A binder for this site on a DsrE family protein from Neptunomonas had to cover hydrophobic side chains, some on helices and some on strands, while also accommodating the acidic and basic residues around them. Burying nonpolar surface favors association, but taking water away from a charge is costly unless a partner replaces it.

Target sequence: MSLTPTKADKSILIIISKSAYQSPTIKEALDIALTCAAFEQVISVLLTDHSVLALLPNQSPLAIGQKAINKQLAALPMYDIESLYIESHAESHLAPHQSVIPNSLIYVDDKEIADLIRSHDIVLRF

Starting minibinder, 84 residues: SGRRLAEVVFALAARLFARFARIAAERGDPEADAVIRLYREVNAAYVREYRGLDDEDDLRELARRYRSAIGAIAARLLRVLGRQ

Modelled complex:
Amino acid sequence: MSLTPTKADKSILIIISKSAYQSPTIKEALDIALTCAAFEQVISVLLTDHSVLALLPNQSPLAIGQKAINKQLAALPMYDIESLYIESHAESHLAPHQSVIPNSLIYVDDKEIADLIRSHDIVLRF
Amino acid sequence: SGRRLAEVVFALAARLFARFARIAAERGDPEADAVIRLYREVNAAYVREYRGLDDEDDLRELARRYRSAIGAIAARLLRVLGRQ
Repeated sequence: MSLTPTKADKSILIIISKSAYQSPTIKEALDIALTCAAFEQVISVLLTDHSVLALLPNQSPLAIGQKAINKQLAALPMYDIESLYIESHAESHLAPHQSVIPNSLIYVDDKEIADLIRSHDIVLRF
Repeated sequence: SGRRLAEVVFALAARLFARFARIAAERGDPEADAVIRLYREVNAAYVREYRGLDDEDDLRELARRYRSAIGAIAARLLRVLGRQ
């Protein structure tokens, strides 16, 4: 991909890698996503590594803030964040549960993740 | 009401920039700190104007102007933070 001299000033990719069992950062990242979208920013969200666990049903009480996370995930389409990008390795774990996941999921491999990163003006990692 | 709308967007901005301030402090980035100071100055100016308004159309217009101004500051801050 060639480097372009201009990027869309509002195109933001938020990458989340830690689970709610490891850290409250997924809750913080989703809050940033929702509030930035309320202020006219175009937001994409990518879940990688252990963060995909937040989408599974019946999370343990040890998952930090999971009830709030569930509400945040469900709210994303209202803010024009209609799909979540998901690391493709998670597809086998998540696909059986799609009927109870409120979000539309787009599975992306390593090359597509690299393309996502290059195509967004701003990338924030959590 | 226009008053409630303005108060909601003020509260959302305060929540957003509190999280940005924590991220900026963790990184020790003086450019991010400068943008957060800009947010505080702009926010204070809008709050002062808000206190002087009673008309519903003026309050709605203030809320629109504030949302746009804060969005521009947020975009600048996100660009600074995203360089890391």

All structures and outcomes here were computed, not measured. The binder met the target with its first and third helices. Helix 1 lay along the target's Asp31, Thr35, Cys36 and Phe39, while helix 3 ran from the target's Phe39 to its strand residues Ile12, Ile122 and Leu124. Each variant carried one edit to the current lead, meaning the best binder design so far.

Seemingly, the Leu81→Val variant had lower predicted affinity for the target than the starting design. The leucine, on helix 3, had only grazed the target's Leu124, and the valine variant could not be placed reliably on the target. So light a contact hardly explained the loss, although valine's weaker preference for helices may have contributed. Leucine stayed.

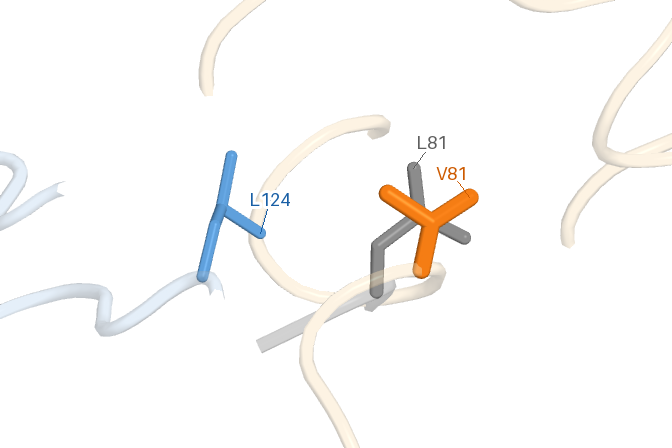
Leu81→Val beside the target's Leu124, with the old side chain in gray, the new one in orange and target residues in blue. These views use one predicted model apiece and draw its polar contacts as dashes; only those that persist from model to model count as bonds in the text.

On the matter of Arg79→Ile, predicted binding suffered, and the edit was dropped. Arginine on helix 3 had rested against the target's Ile122; with isoleucine, the model gave no trustworthy arrangement of the complex. A stiff, branched, nonpolar side chain perhaps suited this spot less well than a flexible one with a polar tip.

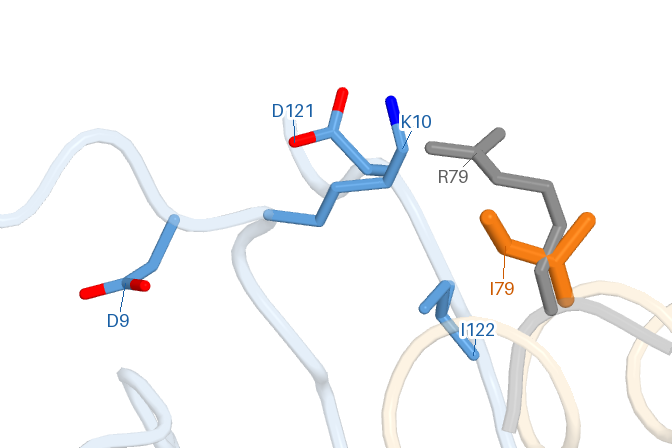
Arg79→Ile with the target's Asp9, Lys10, Asp121 and Ile122.

For variant Arg79→Glu, modelled affinity was higher than the current lead's. Glutamate kept the packing against the target's Ile122 and added a salt bridge to its Lys10. The likely benefit was that a positive side chain near a lysine had given way to one that could pair with it. This variant became the current lead.

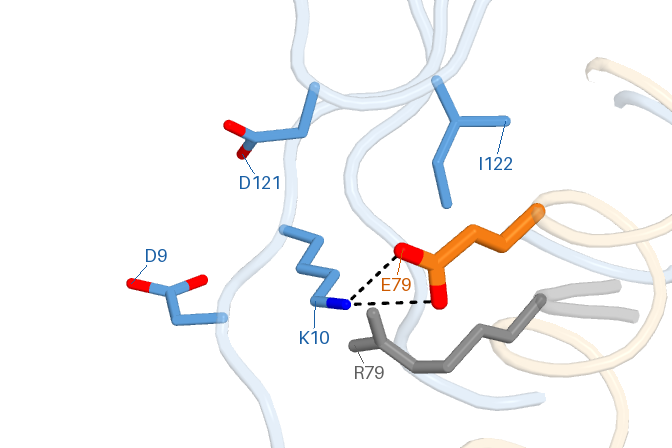
Arg79→Glu with the target's Asp9, Lys10, Asp121 and Ile122.

The Leu16→Phe variant's computed affinity appeared far lower than that of the current lead. Leucine on helix 1 had nestled against the target's Ile32, Thr35 and Cys36, whereas phenylalanine yielded no dependable binding geometry. Both are hydrophobic, so the rigid ring was probably too bulky for the space. Leucine was retained.

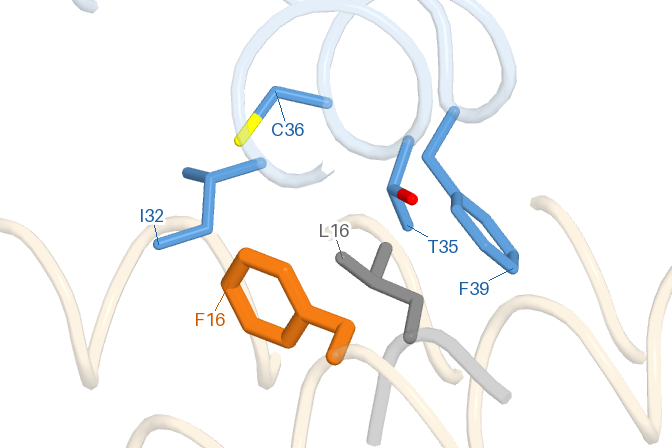
Leu16→Phe among the target's Ile32, Thr35, Cys36 and Phe39.

As for Phe20→Leu, predicted binding improved greatly, and the edit was carried forward. Old and new side chains both reached from helix 1 to the target's Ile32, so the contacts alone did not explain the gain. Possibly the smaller, more flexible leucine let the helix settle more comfortably against the target.

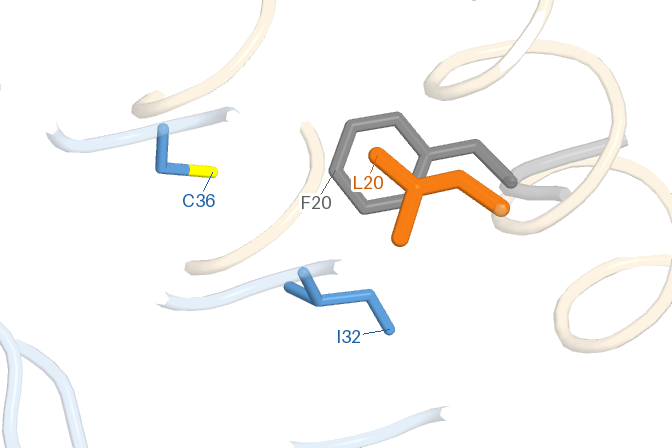
Phe20→Leu near the target's Ile32 and Cys36.

Variant Leu12→Ile was similar to the current lead in expected affinity. Leucine on helix 1 had leaned on the target's Phe39, and isoleucine reached the target's Thr35 as well. Elsewhere, binder Arg22 gained a salt bridge to target Glu28, and binder Ala75 met target Gln41. The added contacts brought no clear advantage, so leucine remained.

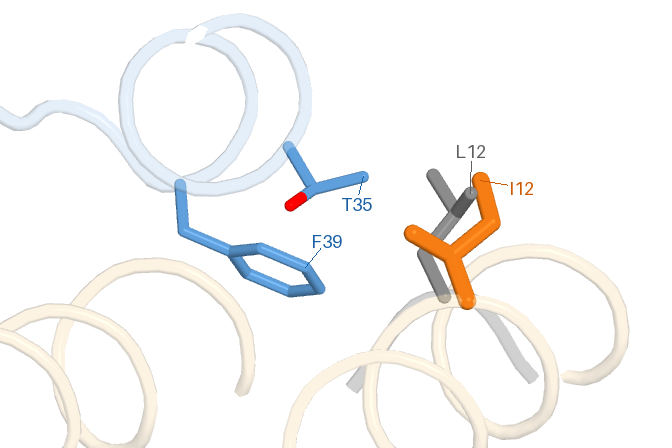
Leu12→Ile beside the target's Thr35 and Phe39.

Seemingly, the Val9→Leu variant's predicted affinity was higher than that of the current lead, which it replaced. Either side chain, projecting from helix 1, lay against the target's Phe39. Leucine is longer and more at home in a helix, so it may have fitted the ring better or steadied the binder.

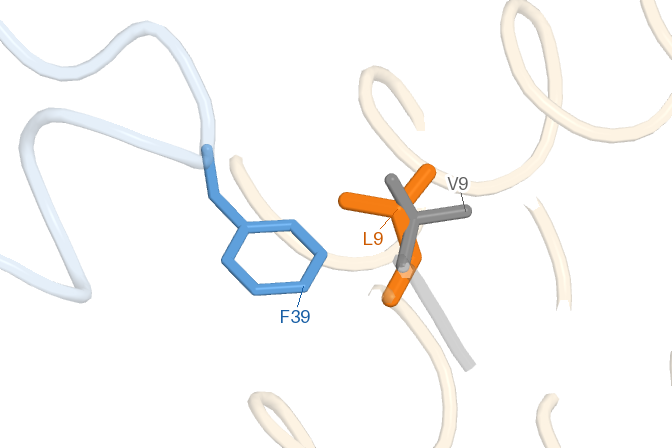
Val9→Leu beside the target's Phe39.

With Arg76→Asp, modelled binding was essentially unaffected. The arginine on helix 3 had no lasting contact with the target, and aspartate only brushed the target's Lys10. An opposite charge in the neighborhood was apparently not enough without a well-formed pair, and the edit was not kept.

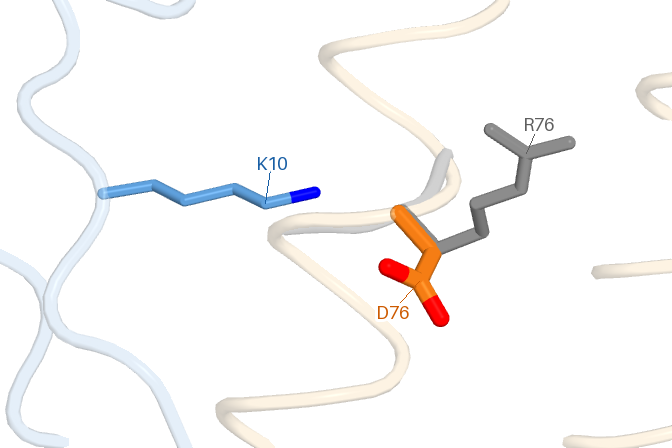
Arg76→Asp near the target's Lys10.

Variant Arg67→His fell below the current lead in predicted affinity and was set aside. Like arginine, histidine at this helix 3 position hydrogen-bonded to the backbone of the target's Ala38 and packed against its Phe39 and Glu40. However, the binder's neighboring Tyr66 lost its contact with that phenylalanine, suggesting that the long arginine allowed a better local arrangement.

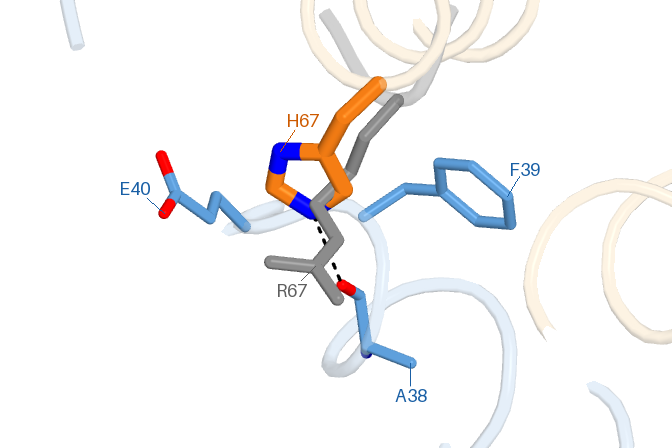
Arg67→His with the target's Ala38, Phe39 and Glu40.

The Asp29→Leu variant's computed affinity seemed about the same as the current lead's. Neither side chain at this loop position engaged the target steadily. Binder Arg27 gained a hydrogen bond to the backbone of target Arg125, and binder Val42 came against target Leu3, but without evident benefit. Aspartate stayed.

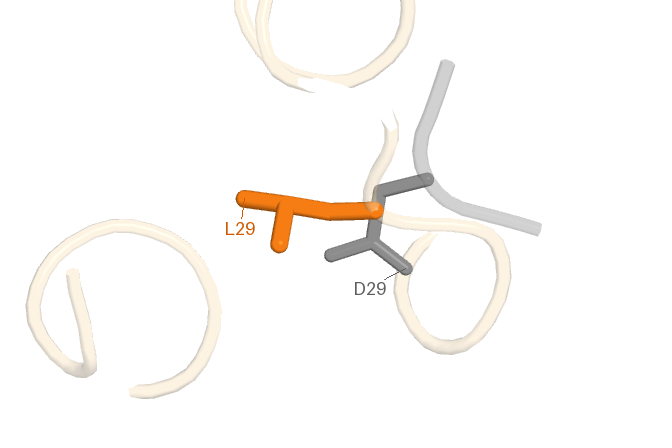
Asp29→Leu, with no target residue close enough to be drawn.

On the matter of Glu79→Met, predicted binding suffered. Methionine packed against the target's Lys10 and Ile122 but could not form glutamate's salt bridge. Binder Arg19 also lost its bridge to target Glu28, while binder Arg15 and Leu78 gained packing against target Asp31 and Ile122, respectively. The new packing presumably did not repay the lost charge pairing, and glutamate was kept.

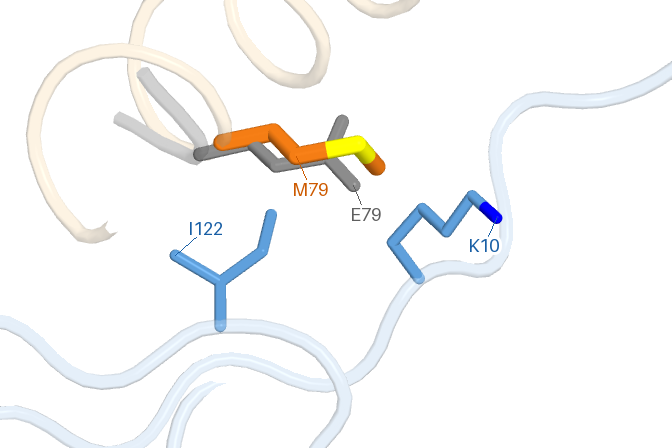
Glu79→Met beside the target's Lys10 and Ile122.

For variant Ile70→Met, expected affinity was similar to the current lead's. Both residues extended from helix 3 onto the target's Phe39, which suggested that this position accepted nonpolar side chains of more than one shape. The lead kept its isoleucine.

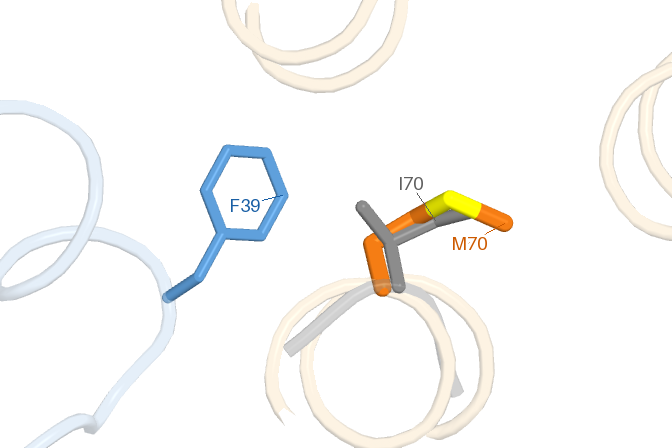
Ile70→Met beside the target's Phe39.

Compared with the current lead, the Ile23→Gly variant appeared to have far lower predicted affinity. Isoleucine on helix 1 had only skimmed the target's Ile32 and Phe126, and glycine made no persistent contact. The effects spread along the helix: binder Leu16 lost its packing against target Ile32 and Cys36, and binder Arg19 its bridge to target Glu28. On helix 3, Leu78 did gain contact with target Leu124. Glycine's flexible backbone may have loosened helix 1, and the edit was discarded.

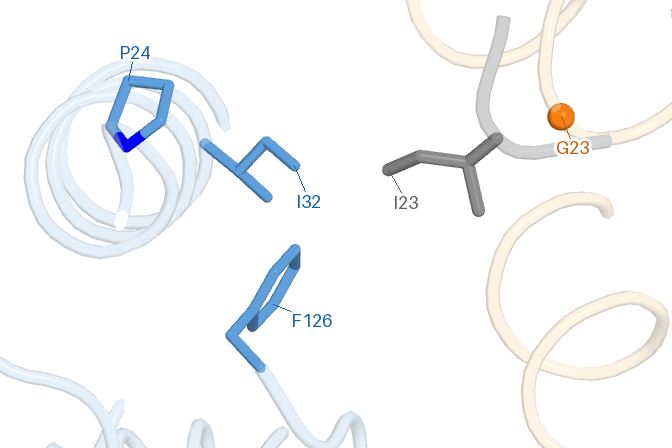
Ile23→Gly with the target's Pro24, Ile32 and Phe126.

As for Gly71→Phe, modelled binding suffered badly. The glycine's backbone, in helix 3, had hydrogen-bonded to the target's Gln41. Phenylalanine instead pressed against the target's Ile12, Cys36, Phe39 and Gln41, and the binder's Leu12, Arg15 and Leu78 gained packing too. Yet binder Ala13 and Tyr66 parted from target Phe39, and binder Arg67 lost its hydrogen bond to target Ala38. The ring probably acted as a wedge where glycine had allowed a close approach. Glycine stayed.

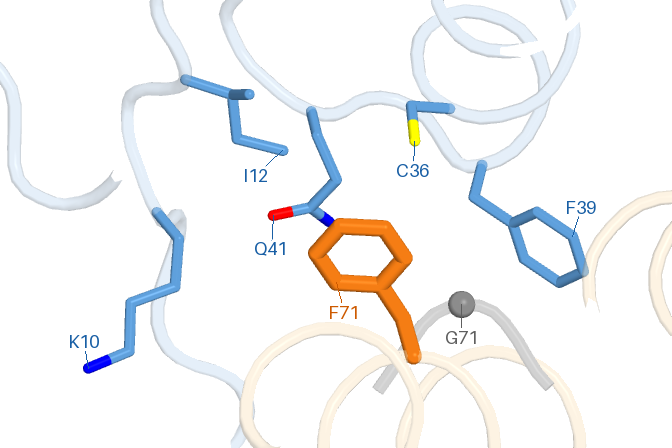
Gly71→Phe among the target's Lys10, Ile12, Cys36, Phe39 and Gln41.

Variant Ala75→Tyr roughly matched the current lead in computed affinity and was not adopted. Alanine on helix 3 had lightly touched the target's Ile12, Gln41 and Ile122. Tyrosine packed against the target's Lys10, Ile12 and Ile122, and binder Leu78 gained contact with target Ile122 and Leu124. Meanwhile, the salt bridges from binder Glu79 to target Lys10 and from binder Arg19 to target Glu28 disappeared. Gains and losses plausibly cancelled.

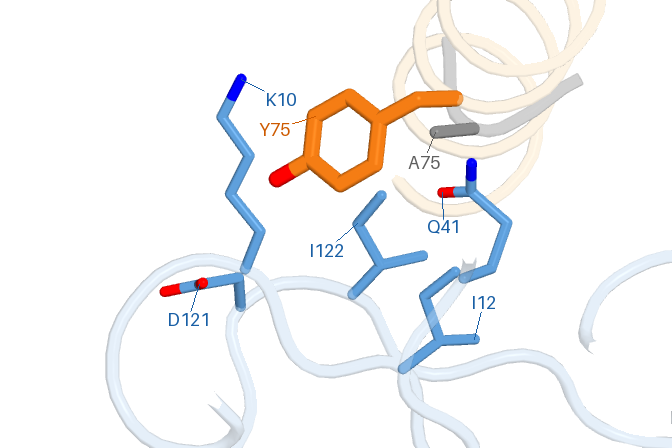
Ala75→Tyr with the target's Lys10, Ile12, Gln41, Asp121 and Ile122.

Seemingly, the Ser68→Lys variant's predicted affinity was about that of the current lead. Serine and lysine each made only glancing contact from helix 3 with the target's Glu40. Although the charges were now complementary, no salt bridge formed, and serine remained.

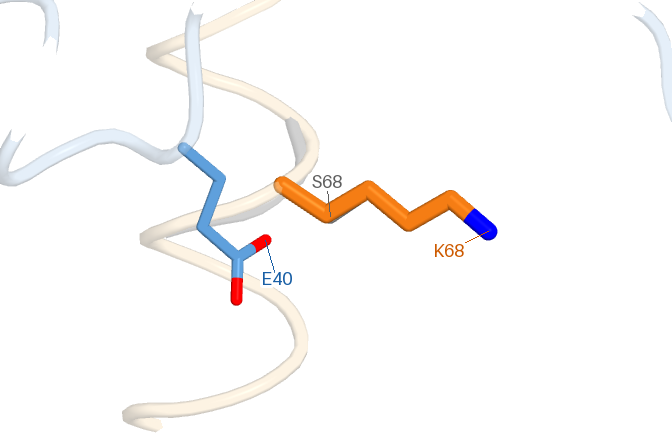
Ser68→Lys near the target's Glu40.

With Asn43→Asp, expected binding was practically unchanged. This position lay on helix 2, and neither residue held any contact with the target, so the added charge was probably too remote to matter. The edit was not carried forward.

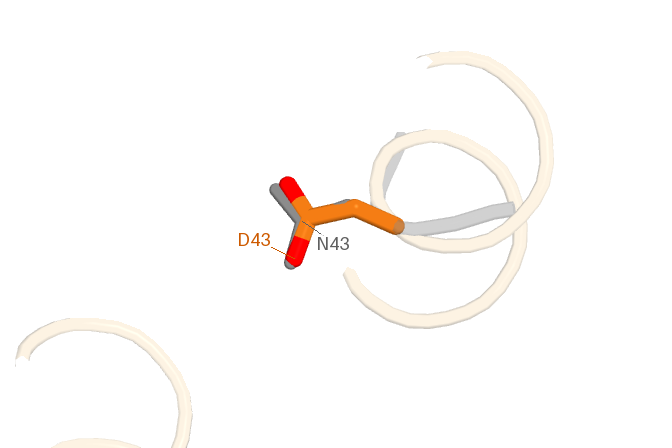
Asn43→Asp, with no target residue near enough to be shown.

For variant Arg22→Thr, predicted affinity was similar to the current lead's. Arginine on helix 1 had formed a salt bridge with the target's Glu28, while threonine found no steady partner. That bridge may have been dispensable because the binder's Arg19 also paired with the same glutamate in the lead. Arginine stayed.

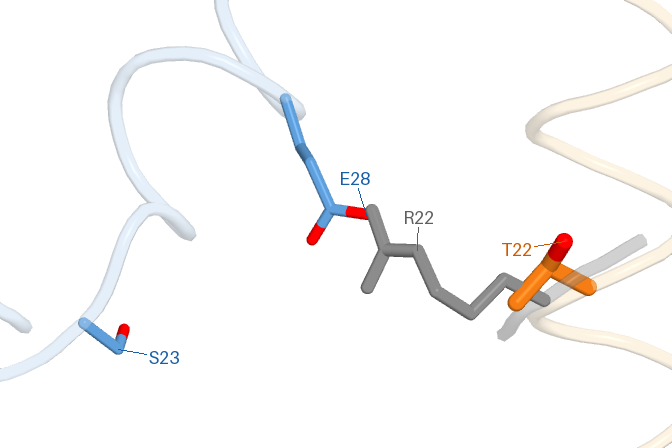
Arg22→Thr with the target's Ser23 and Glu28.

The best design overall combined Val9→Leu, Phe20→Leu and Arg79→Glu. It was predicted to bind far better than the starting design, and its interface was modelled with confidence.

Final sequence: SGRRLAEVLFALAARLFARLARIAAERGDPEADAVIRLYREVNAAYVREYRGLDDEDDLRELARRYRSAIGAIAARLLEVLGRQ

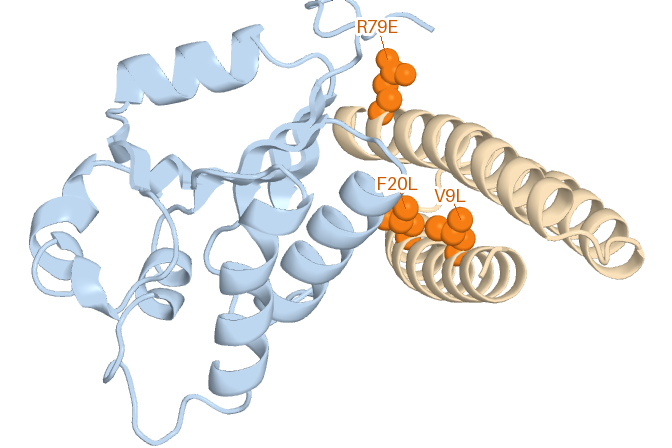
The whole final complex, with the target in pale blue, the binder in pale orange and the side chains that differ from the start as orange spheres.

Taken together, the predictions favored a binder that surrounded the target's Phe39, using Leu9, Leu12 and Ala13 from helix 1 and Tyr66, Arg67 and Ile70 from helix 3. Leucine was preferred to valine at binder position 9 and arginine to histidine at 67, while isoleucine at 12 and methionine at 70 were tolerated. Facing the target's Ile32, binder positions 16 and 20 both strongly favored leucine over phenylalanine. The binder's Leu78 extended the nonpolar contact to the target's Ile12.

Among the charges, the predictions favored glutamate at binder position 79, paired with the target's Lys10, over arginine, isoleucine or methionine. The binder's Arg15 and Arg19 complemented the acidic patch formed by the target's Glu28 and Asp31, though neither arginine was edited. Changes of charge at binder positions 22, 29, 43, 68 and 76 made little difference.

The substitutions most disfavored were phenylalanine at binder positions 16 and 71 and glycine at 23, and valine at 81 also carried a predicted cost. What the predictions favored was well-fitted aliphatic side chains, a glycine at 71 leaving room for close approach, and an acid placed to reach the target's Lys10.